Substitutions in a minibinder against 4a-hydroxytetrahydrobiopterin dehydratase

The target was 4a-hydroxytetrahydrobiopterin dehydratase from Alicyclobacillus.

Target sequence: MDTPVIEEVLQEWLQEHRDWSRQDKRIRKRFRFKTFPESIQFVNQVAEIAEEHNHHPFIQIDFRVVTLELTSWHARGITVLDLQLADKYDALVED

Starting binder sequence: EPKLSWLEAIRLALSAALAFAEGKISVAALESILSAIADSIYPDDDDGNNPYMRASVSPNADDDDDDDDDDDDGAPYRLSITFGPPQ

Predicted structure:
Amino acid sequence: MDTPVIEEVLQEWLQEHRDWSRQDKRIRKRFRFKTFPESIQFVNQVAEIAEEHNHHPFIQIDFRVVTLELTSWHARGITVLDLQLADKYDALVED
Amino acid sequence: EPKLSWLEAIRLALSAALAFAEGKISVAALESILSAIADSIYPDDDDGNNPYMRASVSPNADDDDDDDDDDDDGAPYRLSITFGPPQ
């Protein structure tokens, strides 16, 4: 079922993904771009992936910086799907 | 019931933000467009909070942030748009 990953799994994932940080029950990453249109293009790509998987991040756009936060409300924590989607979003920017 | 999907709202908001950055619309027009989009996703109930979309645009109030102003894409305003997940 959709349950939060155990803490050891999450901490190991964060060690392998140092640009992602944990804040409470969310993981978060800031993506910085050279121009505003590039940040816009990134958000469009993120939105398409989220819609395909019916699992949507919080998206904050501060001009050339896009912040993504992922969590699973039903699970009250971070699930495997959150980590899988984080990997897909990293792939958009040459992780 | 909302008239726009989460994806449609994002695409419209991003188009408006790009037009603003290109100088094609004013900050007031951008704020009006973003407010209308937010109302279309989740119409106000009692207090006007919208968990699916929030936007704010503010002028750079302190001048010490001008060093972010590159000639090709400098921004005289702080633009923050937040999209929350649909349930």

Every structure and effect reported here came from computational prediction, and none was measured.

The first variant combined A21F, in the binder's first helix, with S80R, in its second strand. A21 had rested against target F36, and S80 had hydrogen-bonded to target D62. Predicted affinity increased, and both substitutions were carried forward. F21 reached target F36, P37 and F63, while R80 lay against target Q60 and formed a salt bridge with D62. Fuller coverage of a hydrophobic patch and a complementary charge were both plausible contributors, although their effects could not be separated.

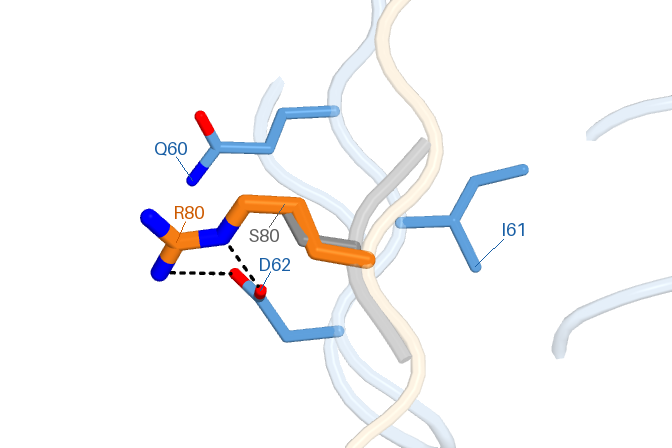
S80R near target Q60, I61 and D62, with the old side chain in gray, the new one in orange and target residues in blue. Throughout, dashed lines are the polar contacts of just the one model drawn; the discussion ignores those that don't recur across predictions.

The next variant introduced I10D, F83Y and P85V. In the binder, helical I10 had packed against target A47, strand residue F83 had made both packing and backbone hydrogen-bond contacts with target I59, and loop residue P85 had touched target H56 and F58. Predicted affinity decreased sharply. The complex could not be modelled with confidence, so no new contacts could be assigned. A carboxylate at a nonpolar contact was one possible cause.

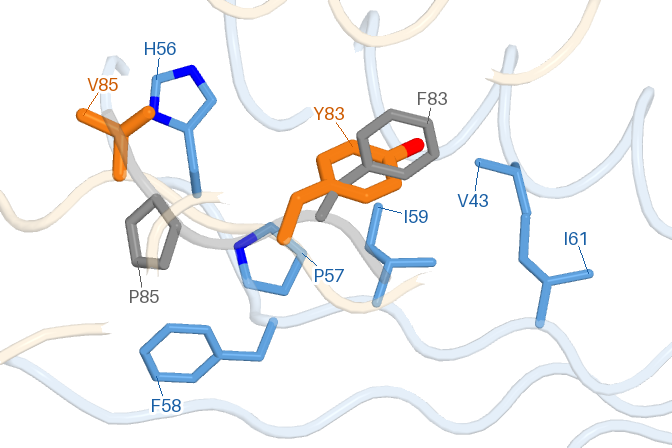
F83Y and P85V with target V43, H56, P57, F58, I59 and I61.

F83Y was then paired with I10F and L79V. Binder I10 and F83 had contacted target A47 and I59, respectively, and strand residue L79 had packed on target F36 while bonding to the backbone of F63. This variant greatly underperformed the best design so far in silico. F10 reached target V43, A47 and I59, and binder D73 gained a salt bridge to target R64, but V79 and Y83 kept only their backbone bonds. Binder W6 also lost target A47, A50 and P57, suggesting that the added bulk had disturbed the seating of the helix.

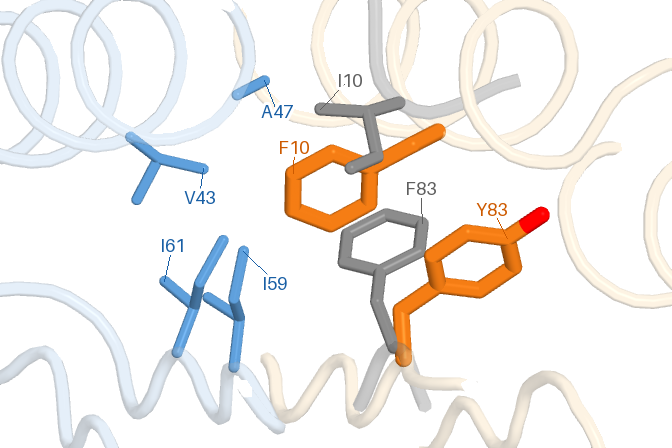
F83Y and I10F with target V43, A47, I59 and I61.

Another variant comprised L18F, R80A and F83M. Helical L18 had touched target P37, R80 had engaged target Q60 and D62, and F83 had lain against target I59. The combination was expected to reduce affinity. F18 still met P37, but A80 could not form the salt bridge and M83 retained only the backbone bond to I59. Binder W6 lost target P57, and binder I10 shifted from target A47 to V43. Weaker side-chain contacts along the strand may have accounted for the decline.

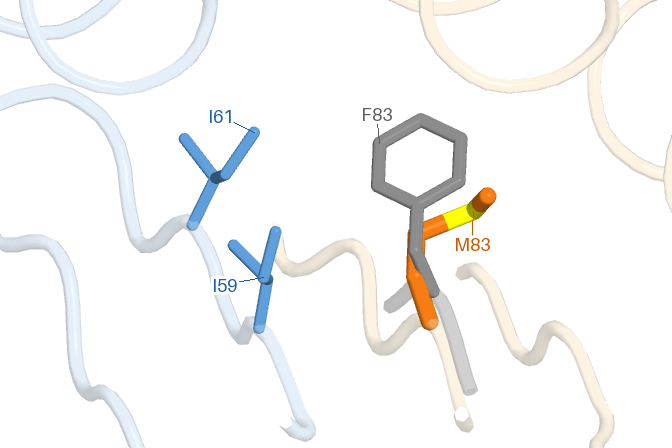
F83M with target I59 and I61.

T82I altered a binder strand residue that had only grazed target I59 and Q60. Predicted affinity was essentially unchanged, and threonine was retained. I82 packed against target F58 and Q60, but this extra contact apparently brought little net benefit.

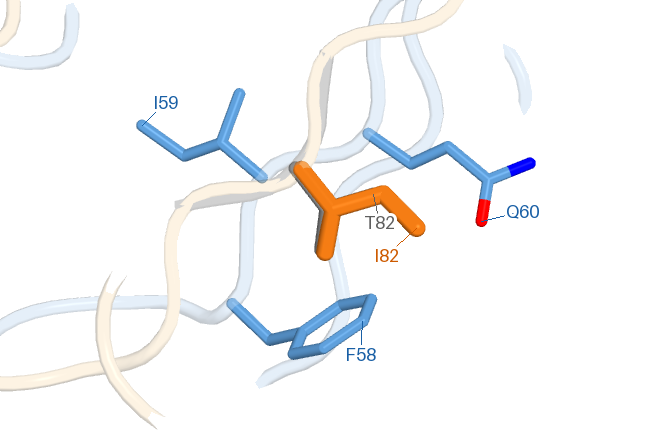
T82I with target F58, I59 and Q60.

A17P, F21Y and F83L were examined together. Helical A17 had touched target F36, F21 had covered target F36, P37 and F63, and F83 had contacted target I59. The variant underperformed in silico. All three replacements kept those partners, while binder L18 gained target F36 and binder W6 lost target P57. The contacts offered little explanation, although proline lacks the amide hydrogen needed within a helix and may have distorted it.

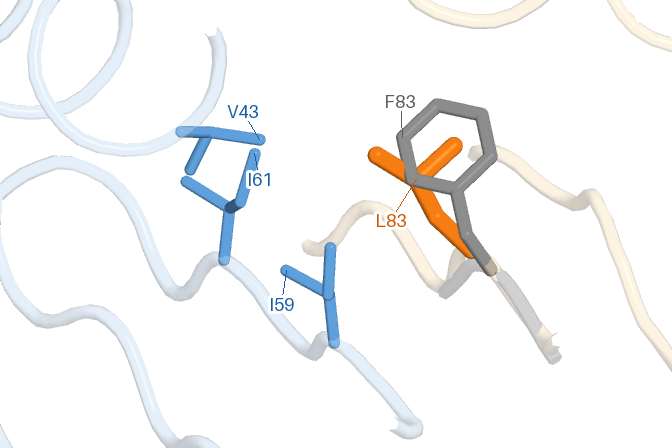
F83L with target V43, I59 and I61.

D39E lengthened an acidic residue in the binder's second helix that had no stable contact with the target. The predicted effect was negligible, and the substitution was not kept. E39 likewise stayed clear of the interface.

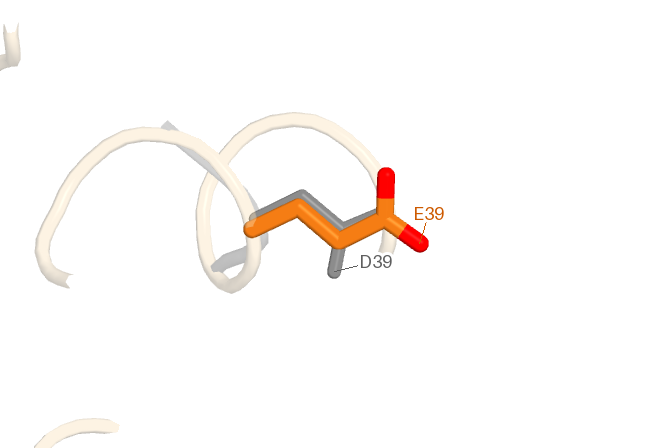
D39E, with no target residue close enough to be drawn.

F21Y was next combined with D68E. F21 had packed on target F36, P37 and F63, whereas D68, in the binder's acidic loop, had no regular partner. The variant performed comparably to the best design so far in silico and was set aside. Y21 preserved the contacts of phenylalanine, and E68 gained none. The patch therefore seemed to accept either ring, making A17P or F83L the likelier cause of the preceding triple variant's decline.

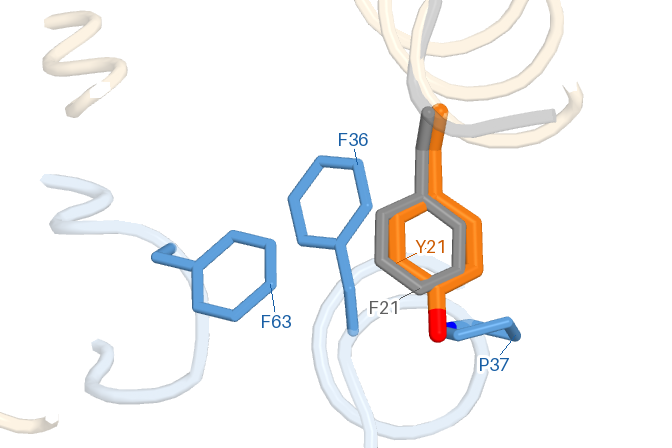
F21Y with target F36, P37 and F63.

L14F enlarged a residue of the binder's first helix that had packed against target I40, V43 and N44. Predicted affinity decreased. F14 retained I40 and V43 but exchanged N44 for target I61. The rigid ring may have been too bulky to sit well against the target helix.

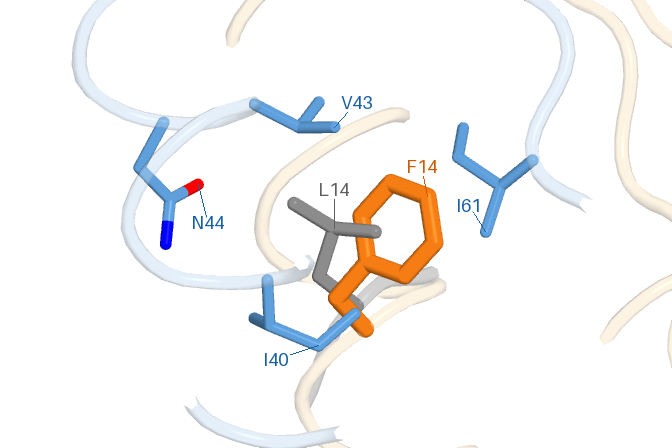
L14F with target I40, V43, N44 and I61.

The following variant carried A19R, D71A and G84R. Neither helical A19 nor loop residue D71 had contacted the target consistently, and G84, just beyond the binder's second strand, had brushed target P57 and F58. The set was expected to enhance affinity and became the best design so far. R84 packed on target F58, and binder P85 gained target P57, while A71 only skimmed target R64 and R19 had no steady partner. The new packing was a plausible cause, as was reduced repulsion between two acidic proteins, but no substitution was isolated.

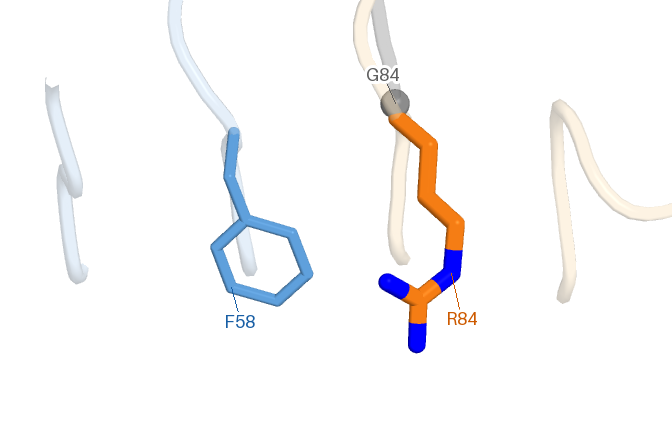
G84R with target F58.

L18F, F21L and D70Y were then applied to this design. L18 had touched target P37, F21 had spanned target F36, P37 and F63, and loop residue D70 had made a hydrogen bond involving the backbone with target R64. A large decrease in predicted affinity followed. F18 made only marginal contact with target I40, L21 kept F36 alone, and Y70 had no lasting partner. Poorer coverage of the hydrophobic patch probably contributed, perhaps together with the lost loop bond.

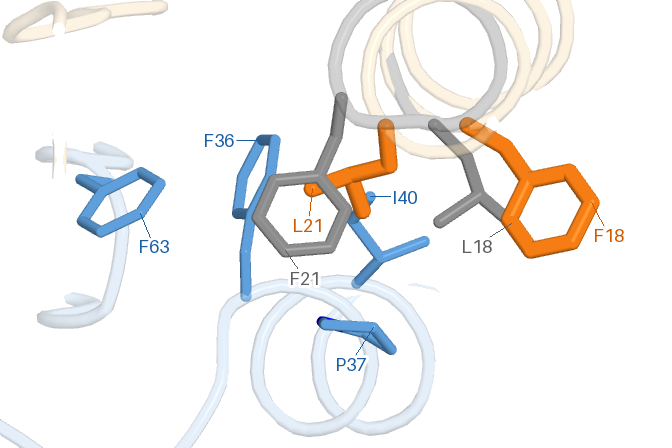
F21L and L18F with target F36, P37, I40 and F63.

F21L was also combined with A17V and L79T. All three original residues had packed on target F36, with F21 additionally reaching P37 and F63, and L79 bonding to the F63 backbone. These substitutions were expected to reduce affinity. V17 kept F36, L21 lost P37, and T79 gave up both its packing and its backbone bond. Binder L14 and L18 found new partners, but binder I10, L18 and I81 lost their packing on target A47, P37 and I61, respectively. Smaller side chains at binder positions 21 and 79 may have left the patch poorly filled.

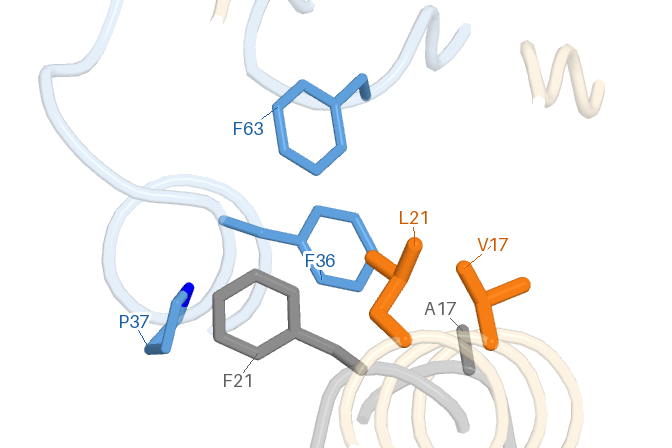
F21L and A17V with target F36, P37 and F63.

T82R placed a long, charged side chain at a binder strand position that by then packed on target F58. It underperformed the best design so far in silico. R82 contacted target Q60 instead. Since isoleucine had been tolerated, this position may suit a compact, β-branched residue able to lie against F58.

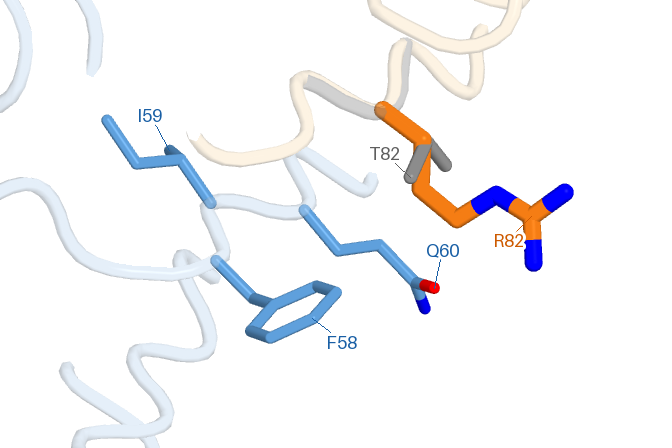
T82R with target F58, I59 and Q60.

D70E, A71K and P85K all fell in binder loops. D70 had hydrogen-bonded to target R64, A71 had grazed it, and P85 had packed on target H56, P57 and F58. Predicted affinity remained about the same, and none was adopted. E70 only brushed R64, K71 had no stable partner, and K85 kept just H56. Binder T82 gained target Q60, while binder I81 and P86 lost target I61 and H56, respectively. The contacts did not explain why these losses cost so little.

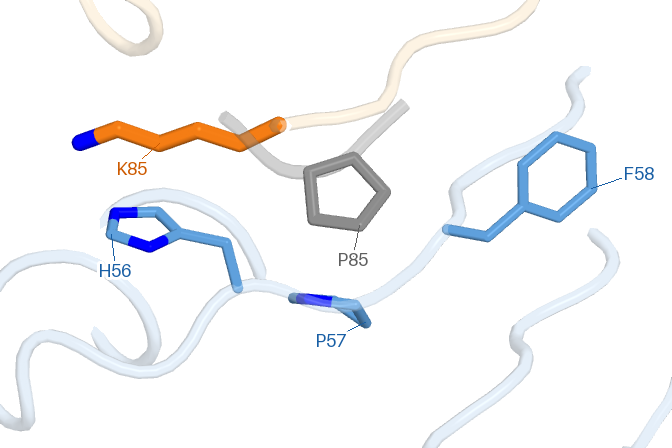
P85K with target H56, P57 and F58.

L14T introduced a small polar residue where binder leucine had packed on target I40, V43 and N44. This variant outperformed the best design so far in silico and replaced it. T14 kept I40 and formed a hydrogen bond with N44. Binder L18 gained target F36 and I40, and binder T82 gained target Q60. Together with the L14F result, this suggested that a smaller side chain let the helix settle more closely while satisfying the asparagine.

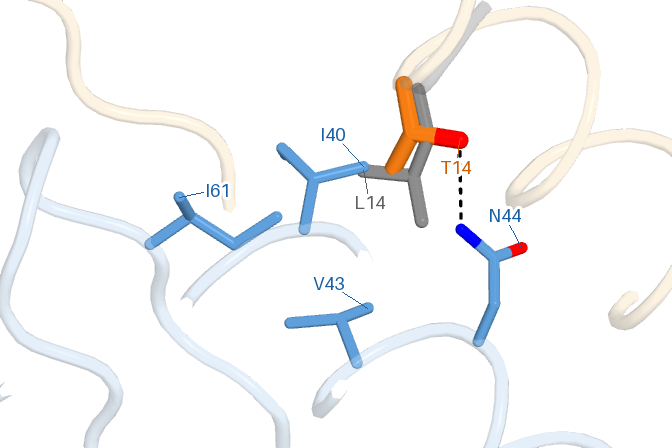
L14T with target I40, V43, N44 and I61.

V57L, in the binder's first strand, was paired with D68N in the acidic loop. Neither original residue had a persistent target contact. Predicted affinity hardly moved, and the pair was dropped. Neither replacement gained a partner, consistent with both positions lying outside the interface.

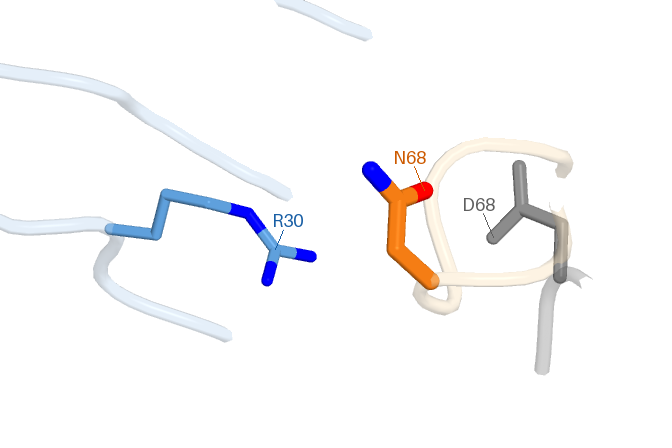
D68N with target R30, shown with the old binder superimposed on the new pose.

D68N was also combined with D72Y. Binder D68 had been free of steady contacts, while loop residue D72 had rested on target F63. No appreciable change in affinity was predicted, so both aspartates remained. N68 again had no partner, but Y72 packed on target D62 and F63 and hydrogen-bonded to D62. Binder A71 and A75 gained target V65 and F63, respectively. The cost of ordering a flexible loop may have offset these contacts.

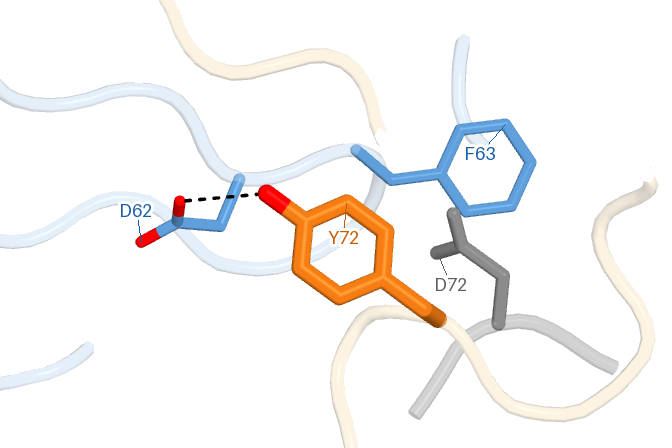
D72Y with target D62 and F63.

D73E extended a binder loop residue that had formed a salt bridge with target R64. The variant was on a par with the best design so far in silico and was not retained. E73 had no stable contact, implying that the bridge had contributed little.

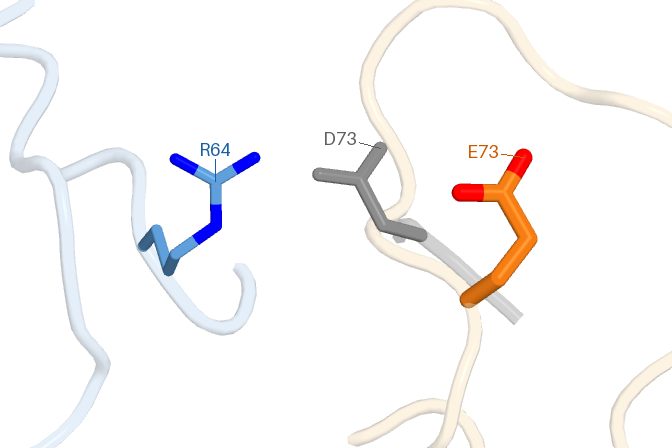
D73E with target R64.

D67E changed a residue of the same binder loop that had no consistent target partner. Predicted affinity stayed level, and aspartate was kept. E67 preserved the charge and also stayed off the target.

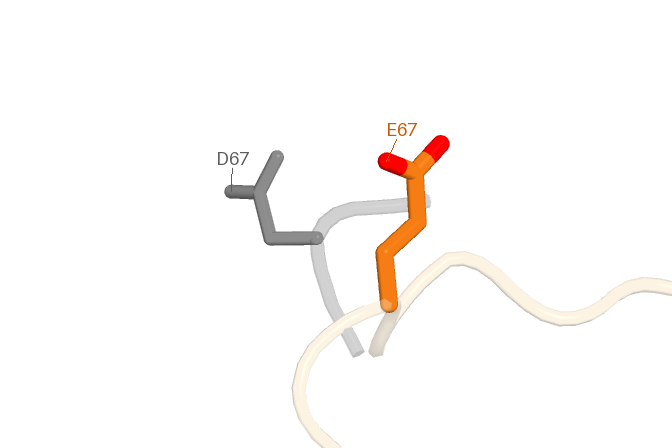
D67E, with no target residue close enough to be drawn.

The best design overall contained L14T, A19R, A21F, D71A, S80R and G84R. It greatly outperformed the starting binder in silico, and its interface was predicted with confidence.

Final binder sequence: EPKLSWLEAIRLATSAALRFFEGKISVAALESILSAIADSIYPDDDDGNNPYMRASVSPNADDDDDDDDDADDGAPYRLRITFRPPQ

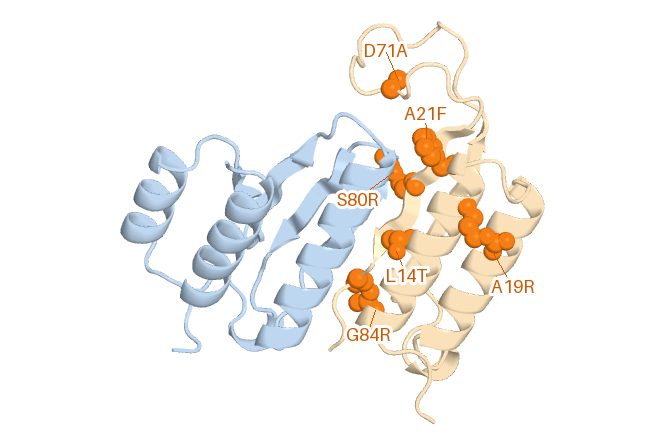
The final complex, with the target in pale blue, the binder in pale orange and side chains that differ from the start as orange spheres.

Overall, the predictions favored a binder that laid a helix along target residues F36 to E51 and paired a strand with the backbone of target I59, I61 and F63. The patch around target F36, P37 and F63 was best served by an aromatic ring at binder position 21, supported by A17, L18 and L79. Binder position 14 favored small, hydrogen-bonding threonine opposite target N44. Further along, binder W6, L7 and I10 supplied nonpolar packing around target A47, and binder R11 paired with target E48. On and beside the strand, the favored binder residues were R80 opposite target D62, F83 against target I59, and a β-branched residue at 82 with R84 near target F58.

The predictions argued most directly against phenylalanine at binder position 14 and arginine at 82. Variants with leucine at 21, phenylalanine at 18, proline in the first helix or any tested replacement of I10, L79 or F83 also had lower predicted affinity, although each carried several substitutions. Conservative changes in the acidic loop, and even added contacts there, offered no clear predicted gain.